# Side-chain changes in a minibinder for a flavin oxidoreductase

The starting design is a 66-residue minibinder against an NADH:flavin oxidoreductase/NADH oxidase family protein from Mycobacteriales. All structures and binding effects here are computed, and none is measured.

Target: MRTRVRDVIAVTAKISMDDGIRGGIGVSESLRTAQLLDADGTLDALELTQGSSVVRQMFLFRGDVPVDDFAAVMPQPRKTGVLLLGKKILGEFPYHDLYMLESARQFVPLMKNTKLILLGGITDFDHMSTGMAEGFDFVAMGRALLREPNLVEAIRSDRSKQTYCTHCNRCMYTVYGRTHCVLDPTSAFGAVDSARVASGEVIAGVDELAASVGGSACRD

Starting design: MPPATEDEMRELVAAVRRAVEEYGPRSRVEVRRLRVDVFVTPEDEFVEFVLRSGGPIRVLLRRKRS

Predicted structure:
Amino acid sequence: MRTRVRDVIAVTAKISMDDGIRGGIGVSESLRTAQLLDADGTLDALELTQGSSVVRQMFLFRGDVPVDDFAAVMPQPRKTGVLLLGKKILGEFPYHDLYMLESARQFVPLMKNTKLILLGGITDFDHMSTGMAEGFDFVAMGRALLREPNLVEAIRSDRSKQTYCTHCNRCMYTVYGRTHCVLDPTSAFGAVDSARVASGEVIAGVDELAASVGGSACRD
Amino acid sequence: MPPATEDEMRELVAAVRRAVEEYGPRSRVEVRRLRVDVFVTPEDEFVEFVLRSGGPIRVLLRRKRS
């Protein structure tokens, strides 16, 4: 069974290197876990992330704190609390290019069989090239692809291409319908109503969707 | 809070193996706050795909042509 799956199916996993909270996962634990996963040989590739969709979301999505968008999905009195204290509630973790690389590079010498996927602040050809030079097998992008789904092809065509994503994080609270970039005026979803059903699917309430933000795949 | 023990980490690895054997397209495995999201893709999706949740986008290996 396992061998048959491996012959025709890619098996990947995503693991938090550091939860960014007291009592959560730290890098020493994740390094050892990755070594054991590598020795086991079940996974084809391991994606290195940080934080989680449940705890310390801004550590995962470094950038602006989207206070207004956060408040918009809250009922009173929480809405007022978020408007006043949203940055304190969510925490502030400023964006910088390659913001997970310092933690992730520690994994590279430990992996004998399992490939590594670098994530975090990778938005142009230079960032991709840095990841390859560091010994990662793949790079991953998040918010930049929400802003511009064709970004990879644009970079292939013009190696000087820069992302239009400002890391404003306003996309984090678009999950009541389809996750999208609110700043993309050409997107079919740029002005989607919060109660929208245009895709033929209805995503259940804010709480369920918020629980899925940090790692869930959405239907295409 | 004390770190996860070696035994707990090995328990997680075993749980990841079981999740893969069950052929679910996605599983979350957790032992002592160690969390692994496991993704099993069909052969035709071995090339590349994009997560649309506003989180990280994964780029998978292209299937080797025989």

The binder's first helix lies against target Arg32, Leu36, Leu37 and Asp40, while its second strand pairs with the target backbone at Ala10, Thr12 and Lys14. Each variant is built on, and compared with, the best design so far, the incumbent. Changed residues are always the binder's, and the partners they touch are the target's.

## R28G, P42L and F46Y

On the binder's strands, Arg28 has no steady partner, Pro42 grazes Val8 and Ile9, and Phe46 packs on Ala10. What do glycine, leucine and tyrosine do here?

Prediction: The variant ranks far worse. No reliable pose emerges, so contacts cannot explain the loss.

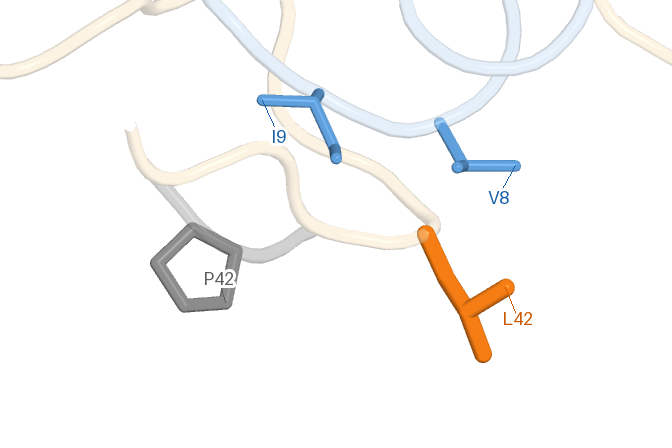
P42L is overlaid on the earlier pose near target Val8 and Ile9, with the old side chain gray, the new orange and target residues blue. In every panel, a dashed line is a polar contact in that particular model; the discussion ignores those that don't recur across predictions.

## E43R

Loop residue Glu43 makes a backbone hydrogen bond with Val8. What if its charge is reversed?

Prediction: The variant is predicted to bind far better and becomes the incumbent. In a shifted pose, Arg43 keeps that bond, adds hydrogen bonds to the Arg6 and Ile9 backbones, packs along Val8 to Ala10 and forms a salt bridge with Asp44. Its reach and positive charge probably suit this site, despite nearby target Arg2.

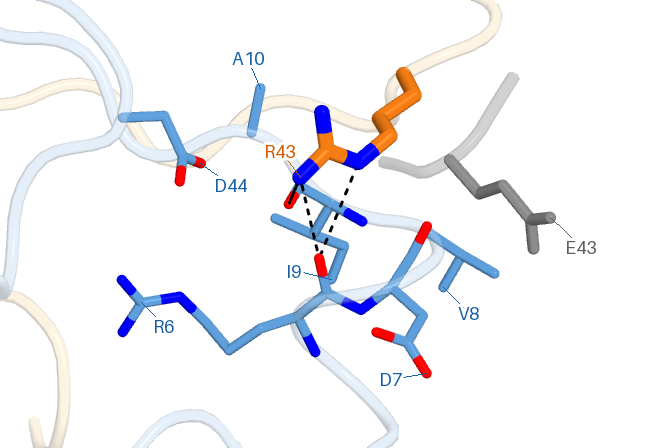
E43R is shown with target Arg6 to Ala10 and Asp44.

## D37E and P56R

Asp37 in strand 2 pairs with the Lys14 backbone near like-charged Asp220, and Pro56 in strand 4 brushes Met132. How do longer side chains fare?

Prediction: They come out behind. Glu37 keeps the pairing and Arg56 finds no steady partner. The pose shifts, and binder Arg33 loses Gly24 and Glu29, a possible cost.

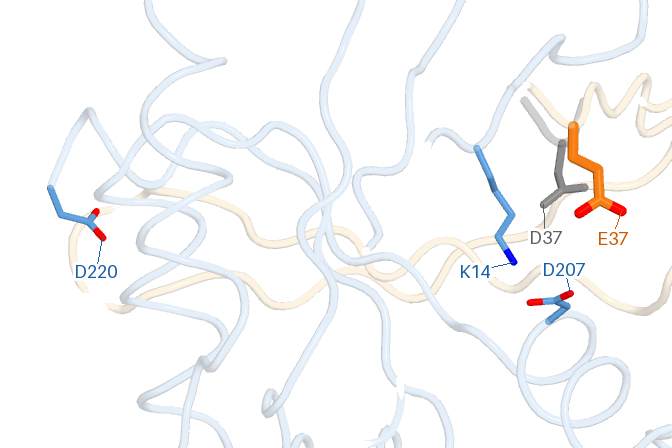
D37E is shown with target Lys14, Asp207 and Asp220.

## E6D, I57L and L61H

Helix residue Glu6 bridges to Arg32, Ile57 packs on Phe125, Met128 and Met132, and loop residue Leu61 rests on Val152. Do these substitutes improve the fit?

Prediction: The variant is inferior by the score. Asp6 keeps the bridge, but Leu57 moves to Arg156 and His61 has no steady contact. Losing hydrophobic packing may be responsible.

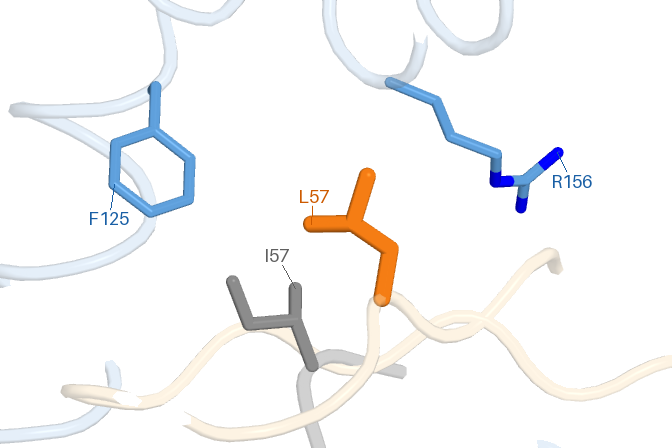
I57L appears with target Phe125 and Arg156, the old binder overlaid on the new pose.

## A4P and P56R

The backbone of loop residue Ala4 hydrogen-bonds to Glu29, and Pro56 skims Met132. What happens when one proline arrives and another leaves?

Prediction: This pair ranks far worse. Pro4 trades the bond for packing on Ile25 and Glu29, and Arg56 still only skims Met132. Binder Arg33 loses contacts with Gly23 and Gly24, but the cause of the drop is unclear.

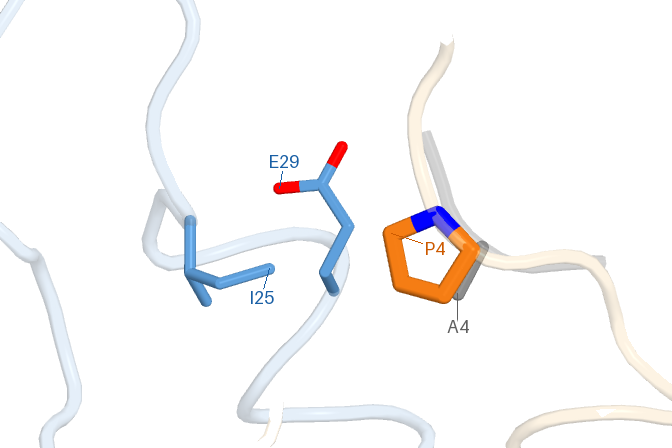
A4P is shown with target Ile25 and Glu29.

## D37E, R43E and F49L

Asp37 pairs with Lys14, Arg43 holds Val8 to Ala10 and Asp44, and Phe49 in strand 3 packs on Val152. Where do two glutamates and a leucine leave the design?

Prediction: It falls far behind. Glu37 stays paired, but Glu43 merely grazes Val8 and Leu49 loses steady contact. Undoing E43R probably explains much of this.

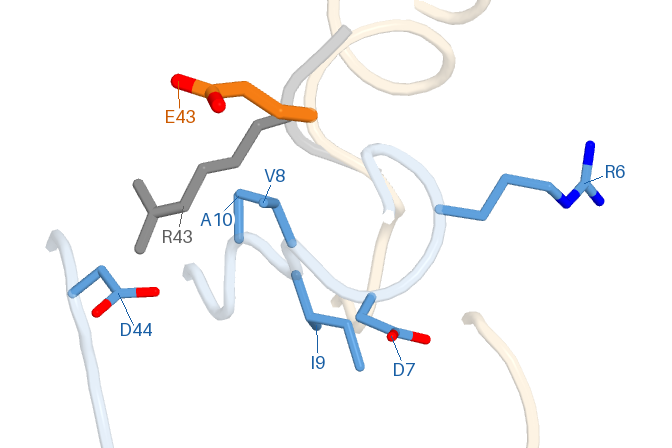
R43E is shown with target Arg6 to Ala10 and Asp44.

## A4P and V40L

Ala4 bonds to Glu29, and Val40 in strand 2 packs on Ile9. How does proline fare alongside a larger hydrophobic residue?

Prediction: The variant ranks better, and both changes carry forward. Pro4 packs on Ile25 and Glu29, and Leu40 stays on Ile9, perhaps filling the space more fully. Neither change is isolated. Binder Arg33 again loses its glycine contacts, so that loss alone cannot decide an outcome.

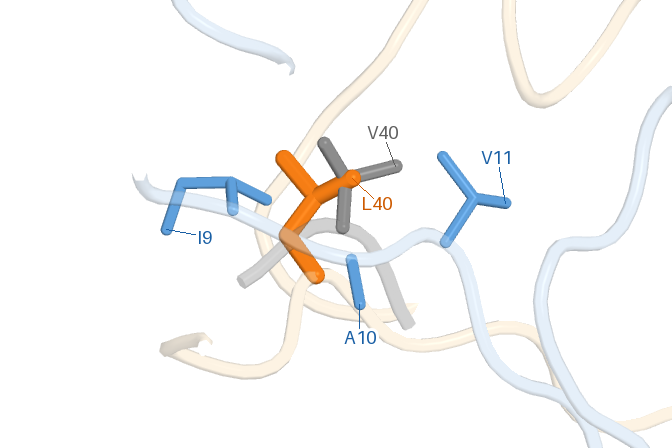
V40L is shown with target Ile9, Ala10 and Val11.

## F39Y, L40S and R43S

Phe39 in strand 2 pairs with Thr12 and packs on Lys14 and Arg219. Leu40 covers Ile9, and Arg43 bridges to Asp44. What do three hydroxyl groups bring?

Prediction: Binding is predicted to be far worse. Tyr39 keeps Thr12 and Lys14, but Ser40 makes only glancing contacts and Ser43 no steady ones. Serine is probably too short for these sites.

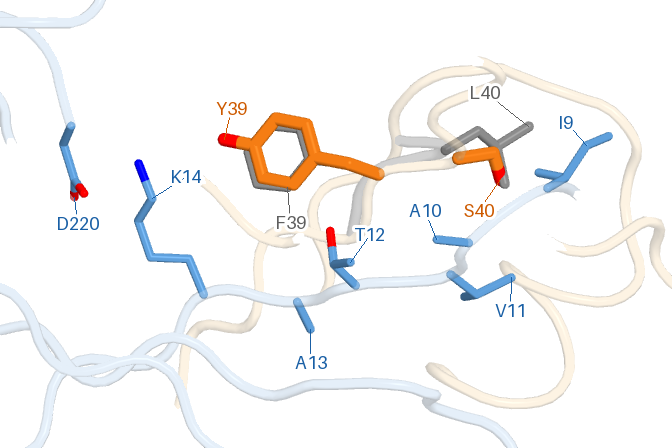
F39Y and L40S are shown with target Ile9 to Lys14.

## E6D, M9Y and P56R

Glu6 bridges to Arg32, its helix neighbor Met9 packs on Glu29, Arg32 and Leu36, and Pro56 brushes Met132. What does this combination do?

Prediction: It comes out ahead and becomes the incumbent. Asp6 keeps the bridge, Tyr9 packs on Arg32 and Leu36, and Arg56 stays marginal. Binder Arg17, Val36 and Phe39 gain contacts with Thr42, Leu37 and Thr12, respectively. The ring may seat the helix better, though credit cannot be assigned to one change.

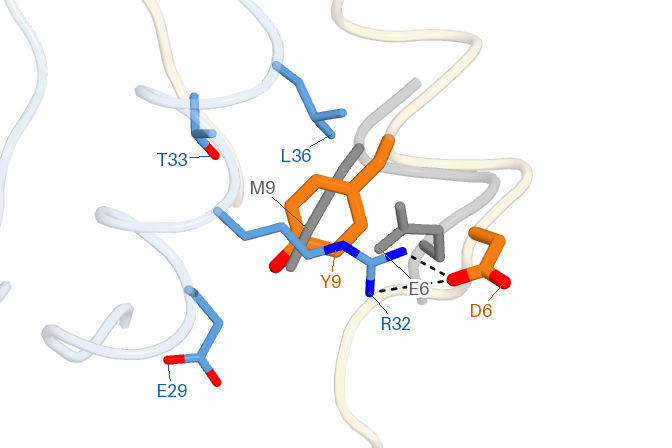
M9Y and E6D are shown with target Glu29, Arg32, Thr33 and Leu36.

## E48W, L60W and K64Y

Glu48 and Lys64 lack steady partners, while Leu60 in strand 4 packs on Ile117 and pairs with Val139. What is the effect of three aromatic rings?

Prediction: The result is far inferior by the score. Trp60 keeps both contacts, Tyr64 reaches Ala211 and Trp48 finds nothing steady. Added bulk may drive the shift in pose, which weakens binder Phe39's contact with Thr12.

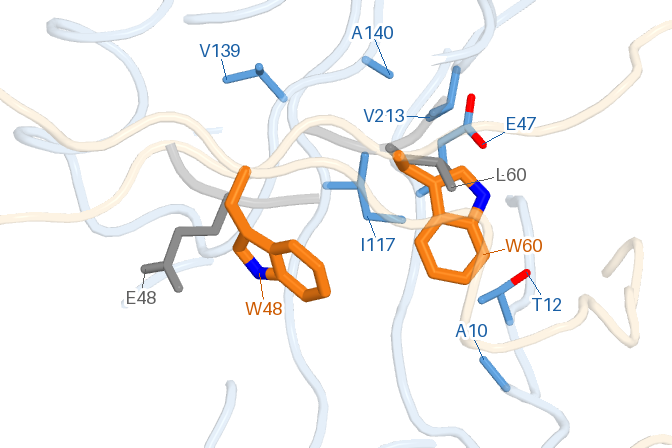
L60W and E48W are shown with target residues including Thr12, Ile117 and Val139.

## L12Q and L60Y

Helix residue Leu12 grazes Thr33, and Leu60 meets Ile117 and Val139. How do more polar replacements compare?

Prediction: They rank far worse, with no dependable pose. Glutamine might disturb the binder's core, or position 60 might disfavor large rings, but no contacts settle this.

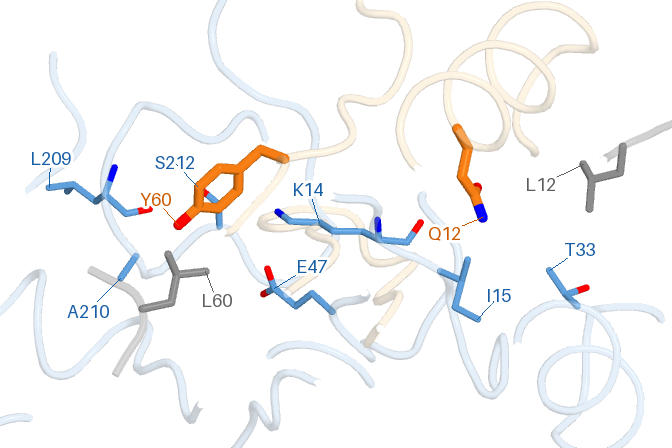
L60Y and L12Q are overlaid on the earlier pose near target Lys14, Thr33 and Glu47.

## F39Y, T41D and R63P

Phe39 packs along Thr12 to Lys14, Thr41 pairs with Ala10 and hydrogen-bonds to Thr12, and loop residue Arg63 has no steady partner. What follows from changing all three?

Prediction: The variant lands far behind, and its placement is uncertain. Aspartate generally favors strands less than threonine does, which might weaken the pairing.

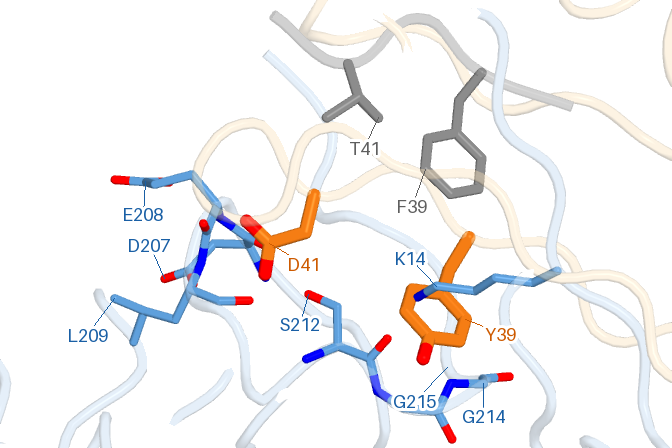
F39Y and T41D are overlaid on the earlier pose near target Lys14, Glu208 and Ser212.

## D6E, R33D and F49V

Asp6 bridges to Arg32. Loop residue Arg33 touches Gly23 to Ile25 and bridges to Glu29, while Phe49 packs on Val152 and Arg156. How does the variant compare?

Prediction: It is predicted to bind far worse and has no trustworthy pose. Asp33 could repel Glu29, and valine offers less surface than phenylalanine.

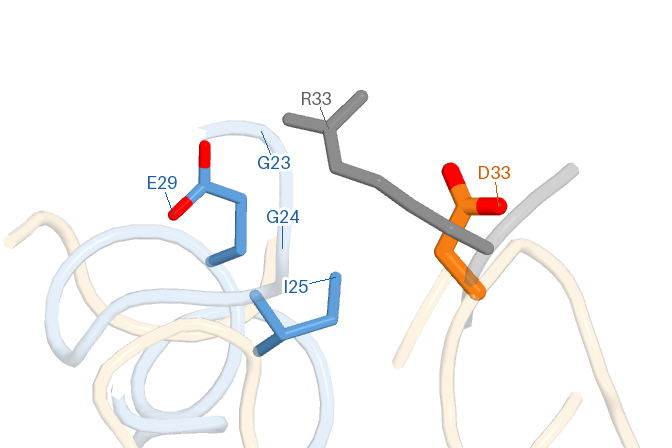
R33D is overlaid on the earlier pose near target Gly23 to Ile25 and Glu29.

## D6S, Y23M and F46M

Asp6 meets Arg32, loop residue Tyr23 packs on Val5 and Arg6, and Phe46 touches Ala10, Ile117 and Phe138. Can serine and methionine stand in?

Prediction: The variant ranks far worse, with its position unresolved. Removing a charge and two packing rings is a plausible cause.

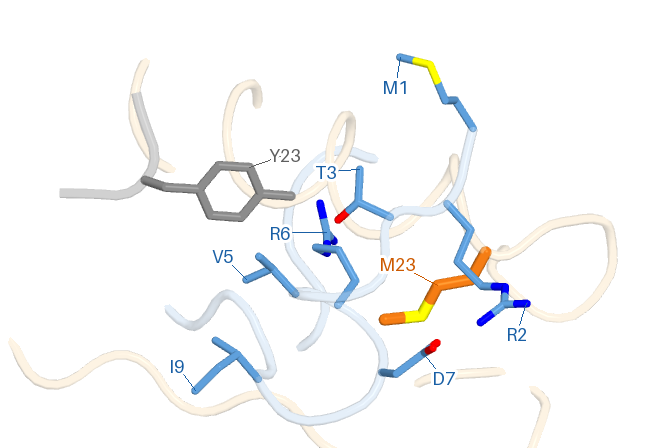
Y23M is overlaid on the earlier pose near target Val5, Arg6 and Ile9.

## T41S, R56Y and R62T

Thr41 bonds to Ala10 and Thr12, Arg56 skims Met132, and loop residue Arg62 bridges to Glu47. What do uncharged hydroxyl side chains achieve?

Prediction: They come out far behind. Tyr56 pairs with the Ser16 backbone in a shifted pose, but Ser41 loses steady contact and Thr62 only brushes Ile9 and Ala10. The lost pairing and salt bridge probably outweigh the gain.

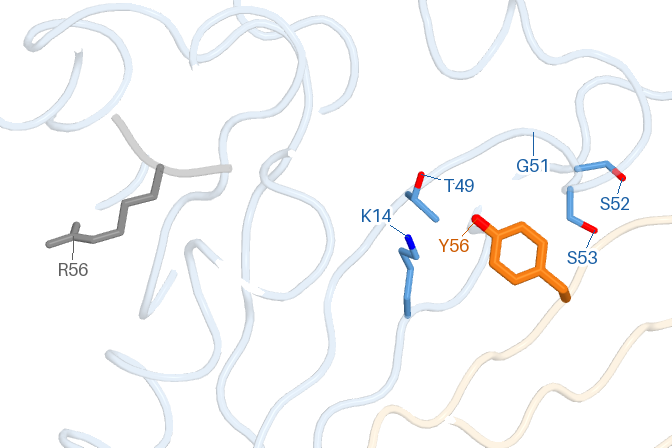
R56Y appears with target Lys14, Thr49 and Ser53, the old binder overlaid on the new pose.

## Y9L and R43S

Tyr9 packs on Arg32 and Leu36, and Arg43 holds Val8 to Ala10 and Asp44. What do smaller side chains do?

Prediction: By the score, they are far inferior. Leu9 retains only Arg32, and Ser43 again has no steady partner, consistent with a need for arginine there.

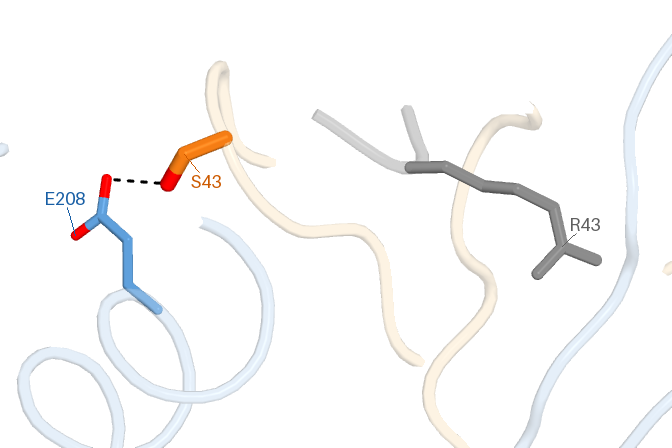
R43S appears with target Glu208, the old binder overlaid on the new pose.

## The best design and what the target wants

The overall best carries A4P, E6D, M9Y, V40L, E43R and P56R. It ranks far better than the start, with a confidently predicted interface.

Final design: MPPPTDDEYRELVAAVRRAVEEYGPRSRVEVRRLRVDVFLTPRDEFVEFVLRSGGRIRVLLRRKRS

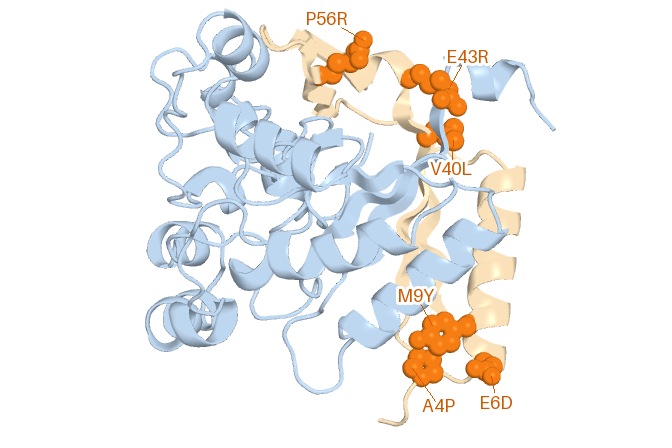
The final complex shows the target in pale blue, the binder in pale orange and changed side chains as orange spheres.

The predictions favor a binder strand paired along target Val8 to Lys14, carrying Phe39, a hydrophobic residue at 40 and Thr41, followed by Arg43 reaching target Asp44. That arginine has the clearest support, since only it is tested alone. On the helix, they favor an acid at 6 and tyrosine at 9, facing target Arg32 and Leu36. Binder Arg33 and Arg62 complement target Glu29 and Glu47, while binder Tyr23, Phe46, Phe49, Ile57, Leu60 and Leu61 supply packing.

On the weaker evidence of combined changes, the predictions advise against serine at 40, 41 or 43, acids at 33, 41 or 43, large rings at 60, and removing the rings at 23, 46 and 49.